# Tuning a nanobody against high molecular weight rubredoxin

Target, high molecular weight rubredoxin from the Terrabacteria group (possibly one domain of it): MDLEAKKKVLRSFTYGLYILTAQDGEEVAAGTVNWVTQASFQPPLIALGVKAESRLHALIERTGKLCLMTLAHDQKGIAQDFFKPTTREGDRLNGHPFAPSPTFGLPLLTELPYWLEAEVRHLYKGGDHSLVVAQVVEAGVRYEARPLVMWDTGWFYGG

Starting nanobody: EVQLQESGGGLVQAGGSLRLSCAASGRTDSIDDMGWFRQAPGKEREFVAEIYFSDDSTYYADSVKGRFTISRDNAKNTVYLQMNSLKPEDTAVYYCAAAMGDTGIFAYWGQGTQVTVSS

Structure prediction before any mutation:
């Protein structure tokens, strides 16, 4: 396989940026993800890549539940804060306020404009990330905003 | 927070060599990948070379293959770019960048170091 061509092709994809959360009892995890797509209208499915050796993966696999939130165009600083390991202090994750989501009680960052809660339907362990297929069970709009897009961050996705 | 500092830039004659260094400090245990980028006047920033920390595999832009080598010092969180057979078109500000959280996203950047290759 031509490795430079492979990287160039994968870098040509359009990527959003999102915050993914999960929780089991006192154990919480949150992280920035970009491998996200809608996968079905009926039922409403999403698909996302989750690092196999992560707290997020462990919690999602164990509980079958996740919360996914869209970052607004001016919130790349929040994306950076969630490249770091998750630290909880009271009602804040990595310094950002959160509240329990309405259906599953998952960490919902209150600064972000769009969110959903989903229930895992399938988890494929084929690589360094698992492919998670999940059914949307609840969604909300906190405010209208243009979403953050990788192209607009000034960052470089390596492919 | 991760902070990146480049060094080793300067003026060199065509055909010469330079070695750039990038020291990472702060919260470095989550770095998955580091790379070198460059920006010439009036041009967009472009990829030069990259090294994955998991297996030390490397990638190069076609324009530098066979002339540049990226490497790292595991103990010091330092990445190097050995630049040989330099050409005037290699003149640019060279930037070090890091990706964290297994995202493949280079979100952390140094301030840059100038490399000037005279003909």
């Amino acid at each position: 396989m031509d490795l430079e061509a492979k990287k160039k092709v994968l870098r040509s994809f359009t990527y959003g940026l999102y915050i993914l959360t999960a929780q089991d009892g006192e154990e919480v995890a949150a992280g920035t993800v970009n491998w996200v797509t809608q996968a079905s209208f009926q039922p409403p499915l999403i698909a996302l890549g989750v690092k196999a050796e992560s707290r997020l993966h462990a919690l999602i696999e164990r509980t079958g539940k996740l919360c996914l939130m869209t970052l607004a165009h001016d919130q790349k600083g929040i994306a950076q804060d969630f490249f770091k390991p998750t630290t909880r202090e009271g009602d804040r994750l990595n310094g950002h306020p959160f509240a329990p989501s309405p259906t599953f009680g998952l960490p919902l960052l209150t600064e972000l404009p769009y969110w959903l809660e989903a229930e895992v339907r399938h988890l494929y362990k084929g690589g360094d990330h698992s492919l998670v297929v999940a059914q949307v069970v609840e969604a909300g709009v906190r405010y209208e905003a243009r979403p953050l897009v990788m192209w607009d961050t000034g960052w470089f996705y390596g492919g | 927070e991760v902070q990146l500092q480049e060094s080793g830039g300067g003026l060199v004659q065509a055909g010469g060599s330079l070695r750039l260094s990038c020291a990472a400090s702060g919260r470095t245990d989550s770095i998955d990948d580091m790379g070198w980028f460059r920006q010439a006047p009036g041009k967009e920033r472009e990829f030069v070379a990259e090294i994955y920390f998991s297996d030390d595999s490397t990638y190069y832009a076609d324009s530098v293959k066979g002339r540049f080598t990226i490497s790292r010092d595991n103990a010091k969180n330092t990445v190097y770019l050995q630049m040989n057979s330099l050409k005037p078109e290699d003149t640019a500000v060279y930037y070090c960048a890091a990706a964290m959280g297994d995202t493949g996203i280079f979100a952390y950047w140094g301030q840059g170091t100038q490399v000037t290759v005279s003909s």

The binder's CDR3 lies against the target's Asn34, Lys51, Phe83, Met150, Trp155 and Phe156. CDR2 reaches the target's Lys7, and CDR1 touches its Pro85. Numbering is sequential along each chain, with no antibody scheme applied.

All structures and binding effects here are computed, not measured. Each step makes swaps in the current lead, the best design so far, which is initially the starting nanobody.

## CDR3 and the neighbouring CDR2

Step 1. Does binding get worse or better with G104V+I105A?

Result: Much worse, most likely, and no reliable complex is modelled. In the lead, Gly104 makes a backbone hydrogen bond with the target's Gly158, and Ile105 rests against its Asn34, Phe83, Met150 and Trp155. Alanine may underfill that greasy site, or branched valine may strain the loop.

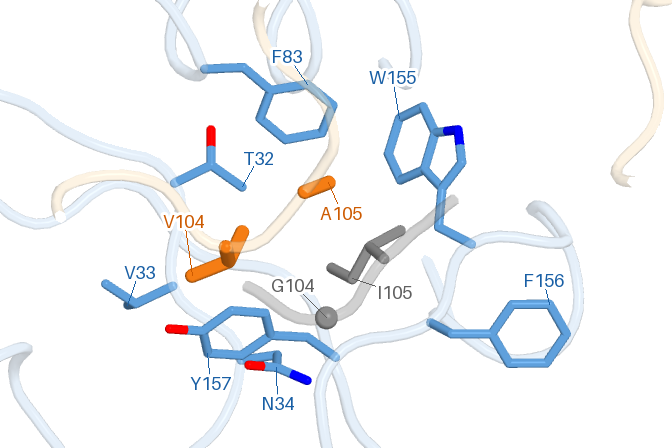
G104V+I105A near the target's Asn34, Phe83 and Trp155, with old side chains gray, new ones orange and target residues blue. Each close-up shows one of several predicted models, with close polar atoms joined by dashes; the text goes by what most predictions agree on, which may be fewer bonds.

Step 2. Would dropping G104Y+Y108F from the panel mean missing a better binder?

Result: No, predicted binding is about the same, so the lead stays. Tyr104 keeps the backbone bond and leans on the target's Tyr157, so this position need not be glycine. Phe108, lacking a hydroxyl, gives up a hydrogen bond to the target's Gln80 backbone but lies against its Gln80, Phe83 and Lys84.

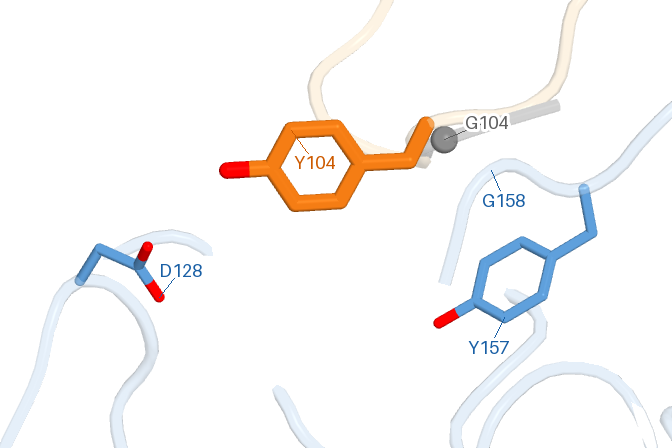
G104Y beside the target's Asp128, Tyr157 and Gly158.

Step 3. How should Y52I+D102F+A107Q rank against the current lead?

Result: Far below it in predicted binding, with no trustworthy pose. Isoleucine cannot reproduce Tyr52's hydrogen bond to the target's Lys7, nor phenylalanine Asp102's salt bridge to its Lys51. Glutamine may also crowd the spot where Ala107 meets the target's Phe83 and Trp155.

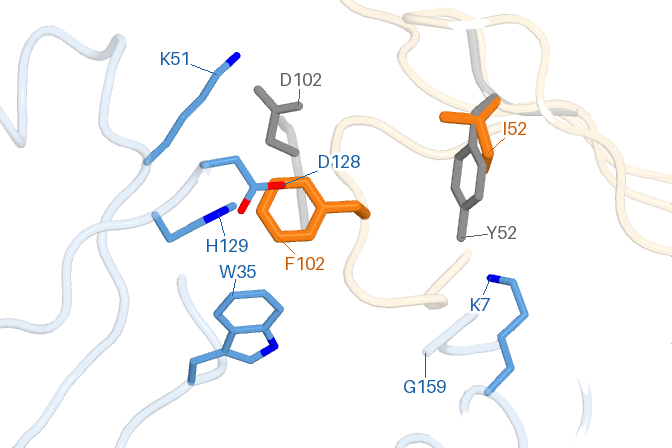
Y52I+D102F overlaid on the earlier pose, near the target's Lys7, Lys51 and His129.

Step 4. If you tried Y52W+G104I+A107D, what would you anticipate?

Result: A steep predicted decline, with no dependable placement of the binder. Aspartate would bring a charge against the target's Phe83 and Trp155, where alanine fitted. Bulkier Trp52 or branched Ile104 could also be responsible.

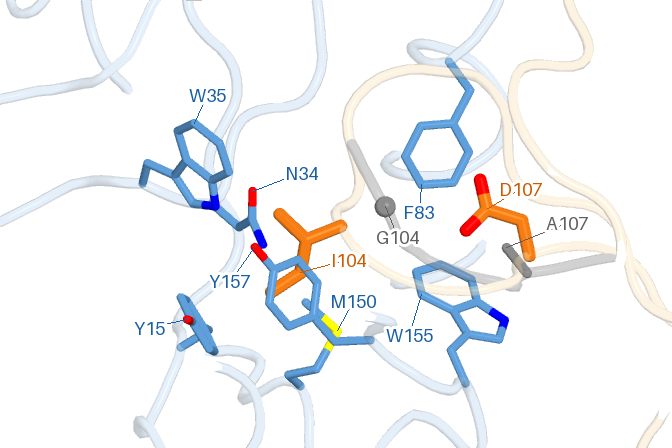
G104I+A107D overlaid on the earlier pose, near the target's Phe83, Trp155 and Tyr157.

Step 5. Is binding worse or better with Y52S+Y59R?

Result: Worse, most likely. Ser52 loses the hydrogen bond to the target's Lys7. Tyr59 lay against the target's Leu3 and Lys7, whereas Arg59 puts a positive charge near its Lys6 and Lys7, which suggests repulsion. The binder's Phe47 also loses touch with the target's Phe156.

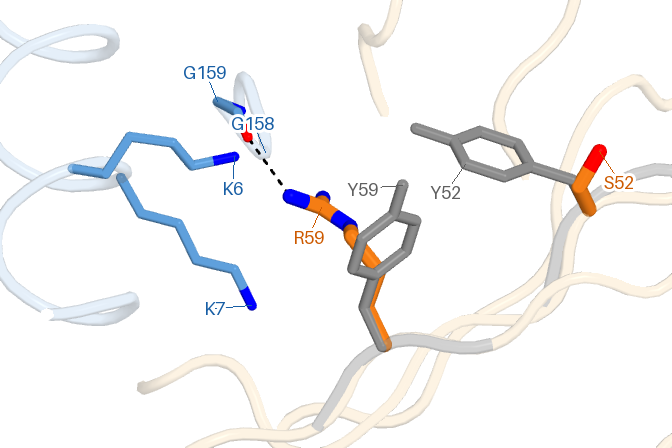
Y52S+Y59R near the target's Lys6 and Lys7, with the old binder overlaid on the new pose.

Step 6. I'm tempted to drop E50R+I105L+F106I. Would I miss a better binder?

Result: No, predicted binding falls sharply and the pose is uncertain. Arg50 reverses a charge that paired with the target's Lys7. Leu105 reshapes a well-surrounded side chain, and Ile106 removes the ring that met the target's Phe156. Any of these could matter.

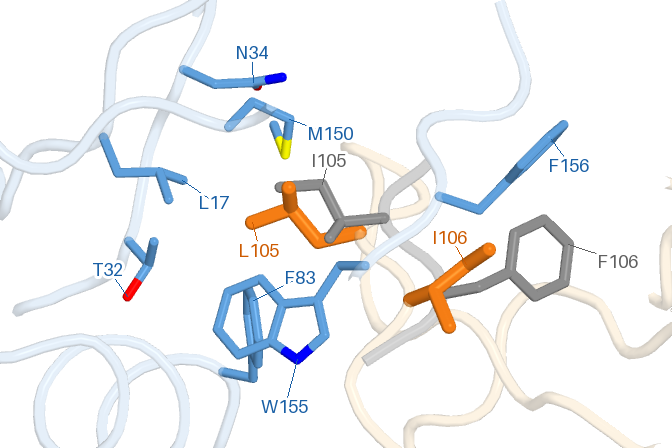
I105L+F106I overlaid on the earlier pose, near the target's Phe83, Trp155 and Phe156.

Step 7. Where does D102Q+G104H rank against the current lead?

Result: Above it in predicted binding, and it becomes the lead. Gln102 gives up aspartate's salt bridge but keeps the backbone bond to the target's His129. Its longer, neutral side chain hydrogen-bonds to the target's Ser54 and Lys51 backbone and reaches its Val33 and Leu56, while the binder's Asp32 now pairs with Lys51. His104 keeps the backbone bond to the target's Gly158 and also rests on it. Glutamine's reach is a plausible explanation, though the swaps are not separated.

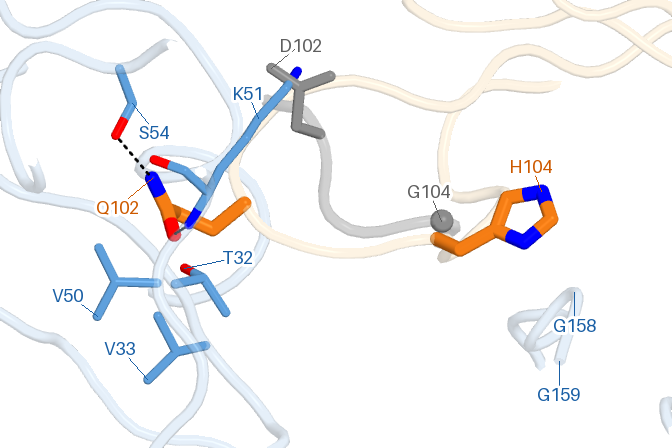
D102Q+G104H near the target's Val33, Lys51, Ser54 and Gly158, with the old binder overlaid on the new pose.

## The target's aromatic patch

Step 8. What would you expect from F106W+A107Q?

Result: A large predicted decline, with no convincing complex. Both swaps add bulk where the binder's backbone is bonded to the target, Phe106 to Phe156 and Ala107 to Gln80. Larger side chains may prevent so close an approach.

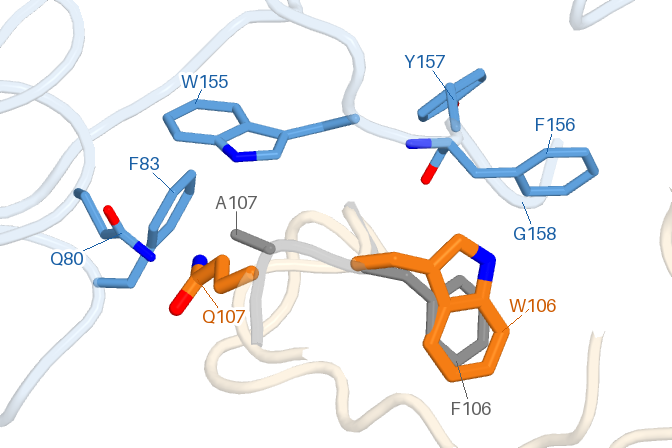
F106W+A107Q overlaid on the earlier pose, near the target's Gln80, Phe83, Trp155 and Phe156.

Step 9. Does Y52K+Y108F make binding worse or better?

Result: Better, most likely, and both swaps carry forward. Phe108 trades the hydrogen bond to the target's Gln80 for ring contact across its Gln80, Phe83 and Lys84. The binder's Thr103 gains a hydrogen bond to the target's Asn34, while the binder's Glu50 lets go of the target's Lys7. Position 52 has no lasting contact before or after. Y108F brought no net gain in step 2, with a different partner and lead, so it cannot simply take the credit.

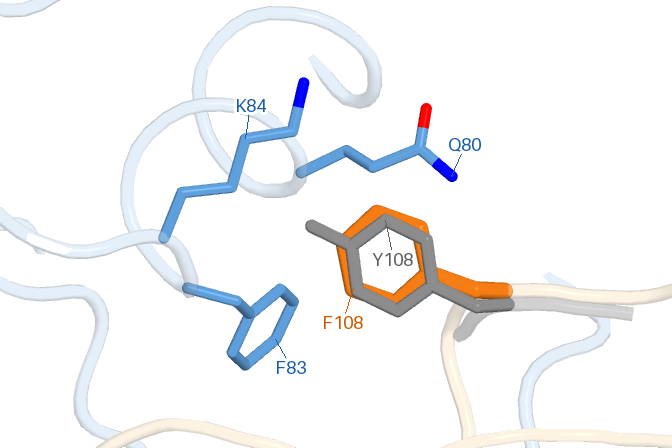
Y108F against the target's Gln80, Phe83 and Lys84.

Step 10. Would leaving out H104F+F108L mean missing a better binder?

Result: No, binding is predicted to decline greatly. Phe104 retains the backbone bond to the target's Gly158, but Leu108 only grazes its Gln80 and leaves its Phe83 and Lys84. The binder's Glu1 and Met100 also lose that lysine. A flat ring may be needed to cover this surface.

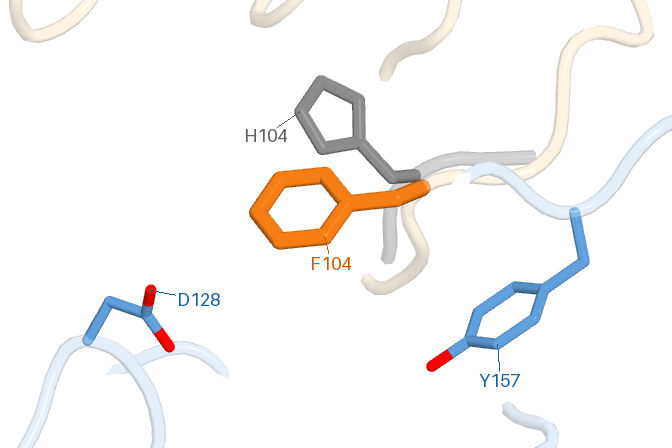
H104F near the target's Asp128 and Tyr157.

Step 11. How should T103S+F108L rank against the current lead?

Result: Below it in predicted binding. Ser103 keeps the hydrogen bond to the target's Asn34 and adds one to its Thr32 backbone, but without threonine's methyl it no longer rests on Trp35. Leu108 makes no lasting contact. Two setbacks sharing F108L strengthen the case for a ring, without isolating it.

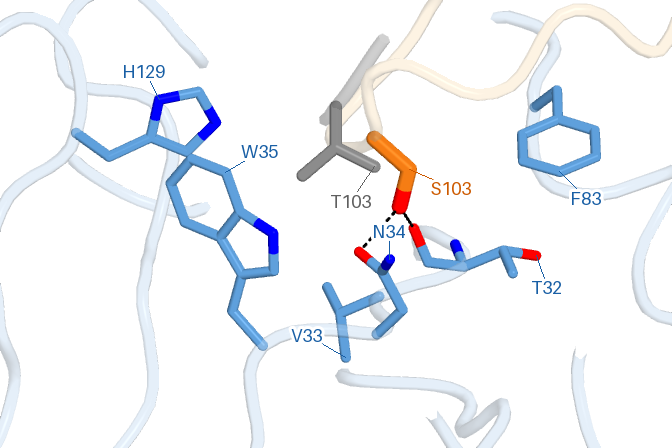
T103S near the target's Thr32, Asn34 and Trp35.

Step 12. If you tried T103M+I105V, what would you anticipate?

Result: A predicted decline. Met103 reaches widely, including to the target's Leu17, Phe83 and Met150, but cannot keep threonine's hydrogen bond to Asn34. Shorter Val105 stays in the hydrophobic site, losing the target's Asn34 and touching its Tyr157. Broader greasy contact apparently does not make up for the lost fit around Asn34.

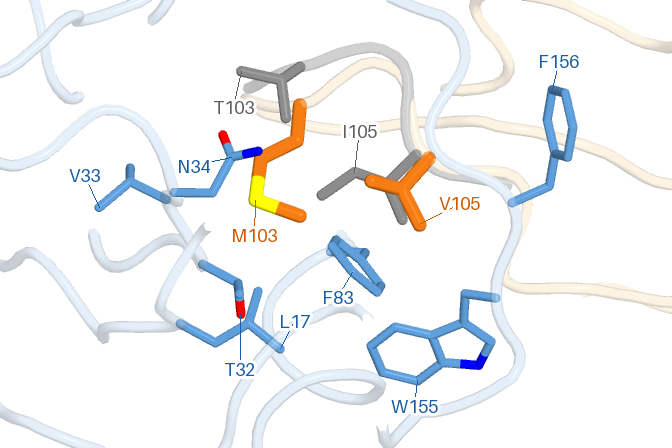
T103M+I105V near the target's Leu17, Asn34, Phe83 and Trp155.

Step 13. Is binding worse or better with I105E+F108I?

Result: Much worse, most likely, and no credible pose emerges. Glutamate would place a charge among the target's Phe83, Met150 and Trp155, where shedding water should be costly. Ile108 also removes the ring that covered the target's Gln80, Phe83 and Lys84.

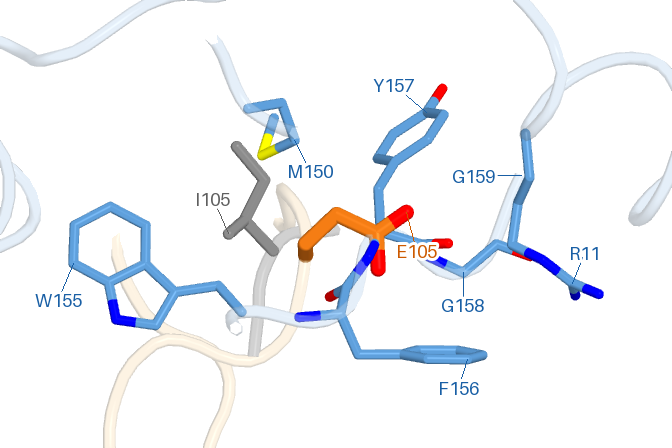
I105E overlaid on the earlier pose, near the target's Met150, Trp155 and Tyr157.

## Around the target's Lys51 and Pro85

Step 14. I'm tempted to drop R27P+Q102N. Would I miss a better binder?

Result: No, predicted binding declines. Arg27 only brushed the target's Pro85 and Thr87, and proline makes no lasting contact. Asn102, one carbon shorter than glutamine, still touches the target's Lys51 but loses the hydrogen bonds to its Lys51, Ser54 and His129. The binder's Asp32 loses its salt bridge too. Side-chain length seems to matter here.

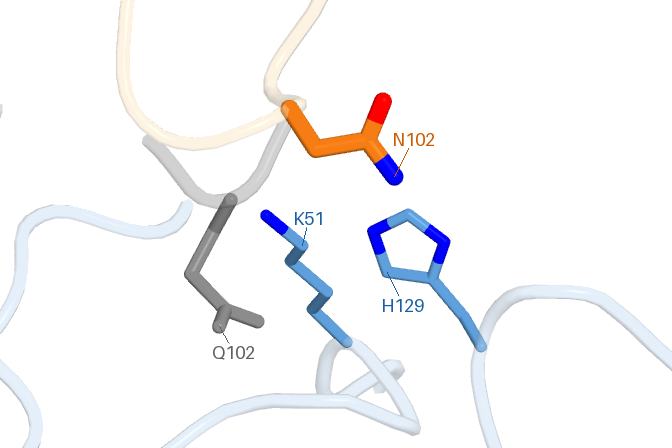
Q102N near the target's Lys51 and His129, with the old binder overlaid on the new pose.

Step 15. Where does Y59S+Q102P+A107I rank against the current lead?

Result: Far below it in predicted binding, with no reliable pose. Proline has neither glutamine's side-chain amide nor a backbone NH, so it probably breaks the network around the target's Lys51. Ser59 removes the ring beside the target's Lys7, and Ile107 may crowd its Phe83 and Trp155.

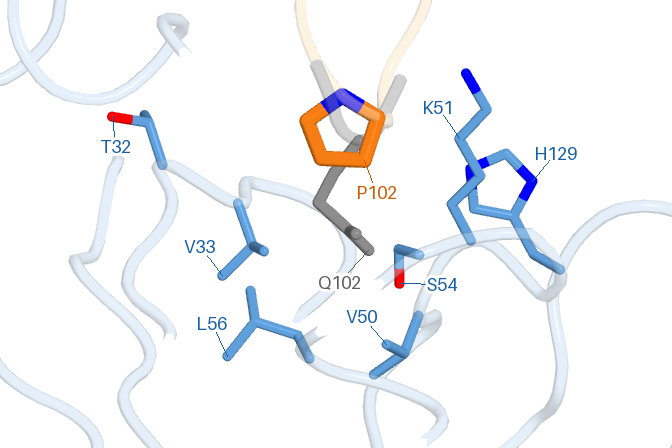
Q102P near the target's Lys51, Ser54 and His129.

Step 16. What would you expect from R27Y+S30K+H104R?

Result: A predicted improvement, and all three swaps enter the lead. Tyr27 settles against the target's Lys84 and Pro85, where arginine made only glancing contact, and Lys30 keeps serine's contact with Pro85. Arg104 loses the backbone bond to the target's Gly158 and just skims its Phe156. The new ring contact may drive the gain, while the contacts show no benefit from Arg104.

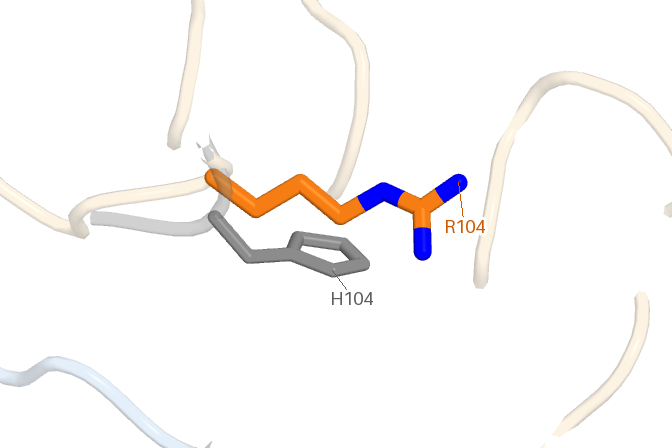
H104R, with no target residue close enough to be drawn.

Step 17. Does binding get worse or better with D32N+T103I?

Result: Worse, most likely. Asn32 reduces the salt bridge with the target's Lys51 to a hydrogen bond. Ile103 touches the target's Val33, Asn34 and Phe83 but loses the hydrogen bond to Asn34 and the contact with Trp35. Arg104 regains the backbone bond to the target's Gly158, which apparently does not compensate.

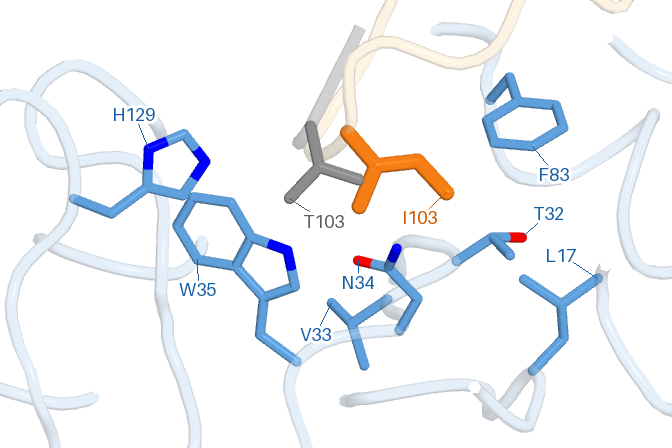
T103I near the target's Val33, Asn34, Trp35 and Phe83.

## The whole interface

The best design is the lead from step 16, carrying R27Y+S30K+Y52K+D102Q+G104R+Y108F relative to the start. It is predicted to bind far better, with a confidently modelled interface.

Final nanobody: EVQLQESGGGLVQAGGSLRLSCAASGYTDKIDDMGWFRQAPGKEREFVAEIKFSDDSTYYADSVKGRFTISRDNAKNTVYLQMNSLKPEDTAVYYCAAAMGQTRIFAFWGQGTQVTVSS

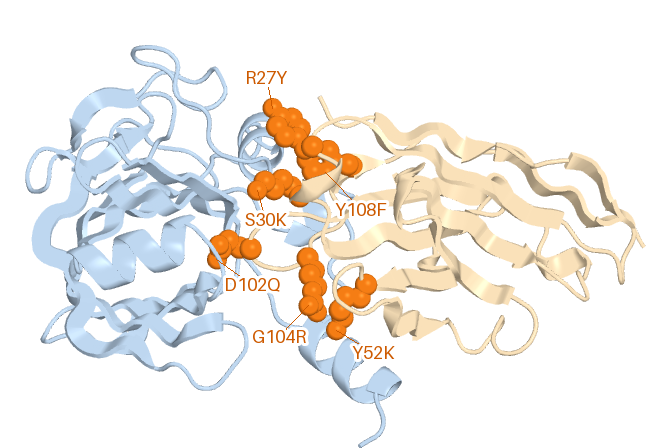
The final complex, target pale blue and binder pale orange, with side chains that differ from the start as orange spheres.

The predictions favor a hydrophobic CDR3 core, although every step combined swaps, so single-position preferences remain inferences. Ile105 and small Ala107 meet the target's Phe83 and Trp155. Phe106 joins the binder's framework Phe37, Phe47 and Trp109 around the target's Phe156. Aromatic rings at binder positions 108 and 27 cover the target's surface at Gln80, Phe83, Lys84 and Pro85.

Beside that core, the predictions favor well-placed polar groups: Gln102 reaching the target's Ser54 and Lys51 backbone, Thr103 bonding to its Asn34, and acidic Asp32 pairing with its Lys51. Binder positions 52 and 104 are more permissive, although both variants with valine or isoleucine at 104 fared badly.

The predictions weigh against charge or reshaping at binder position 105, anything larger than alanine at 107, and losing the ring at 106 or 108. They also disfavor shortening Gln102, making 103 purely hydrophobic, and placing arginine at 50 or 59, near the target's Lys7.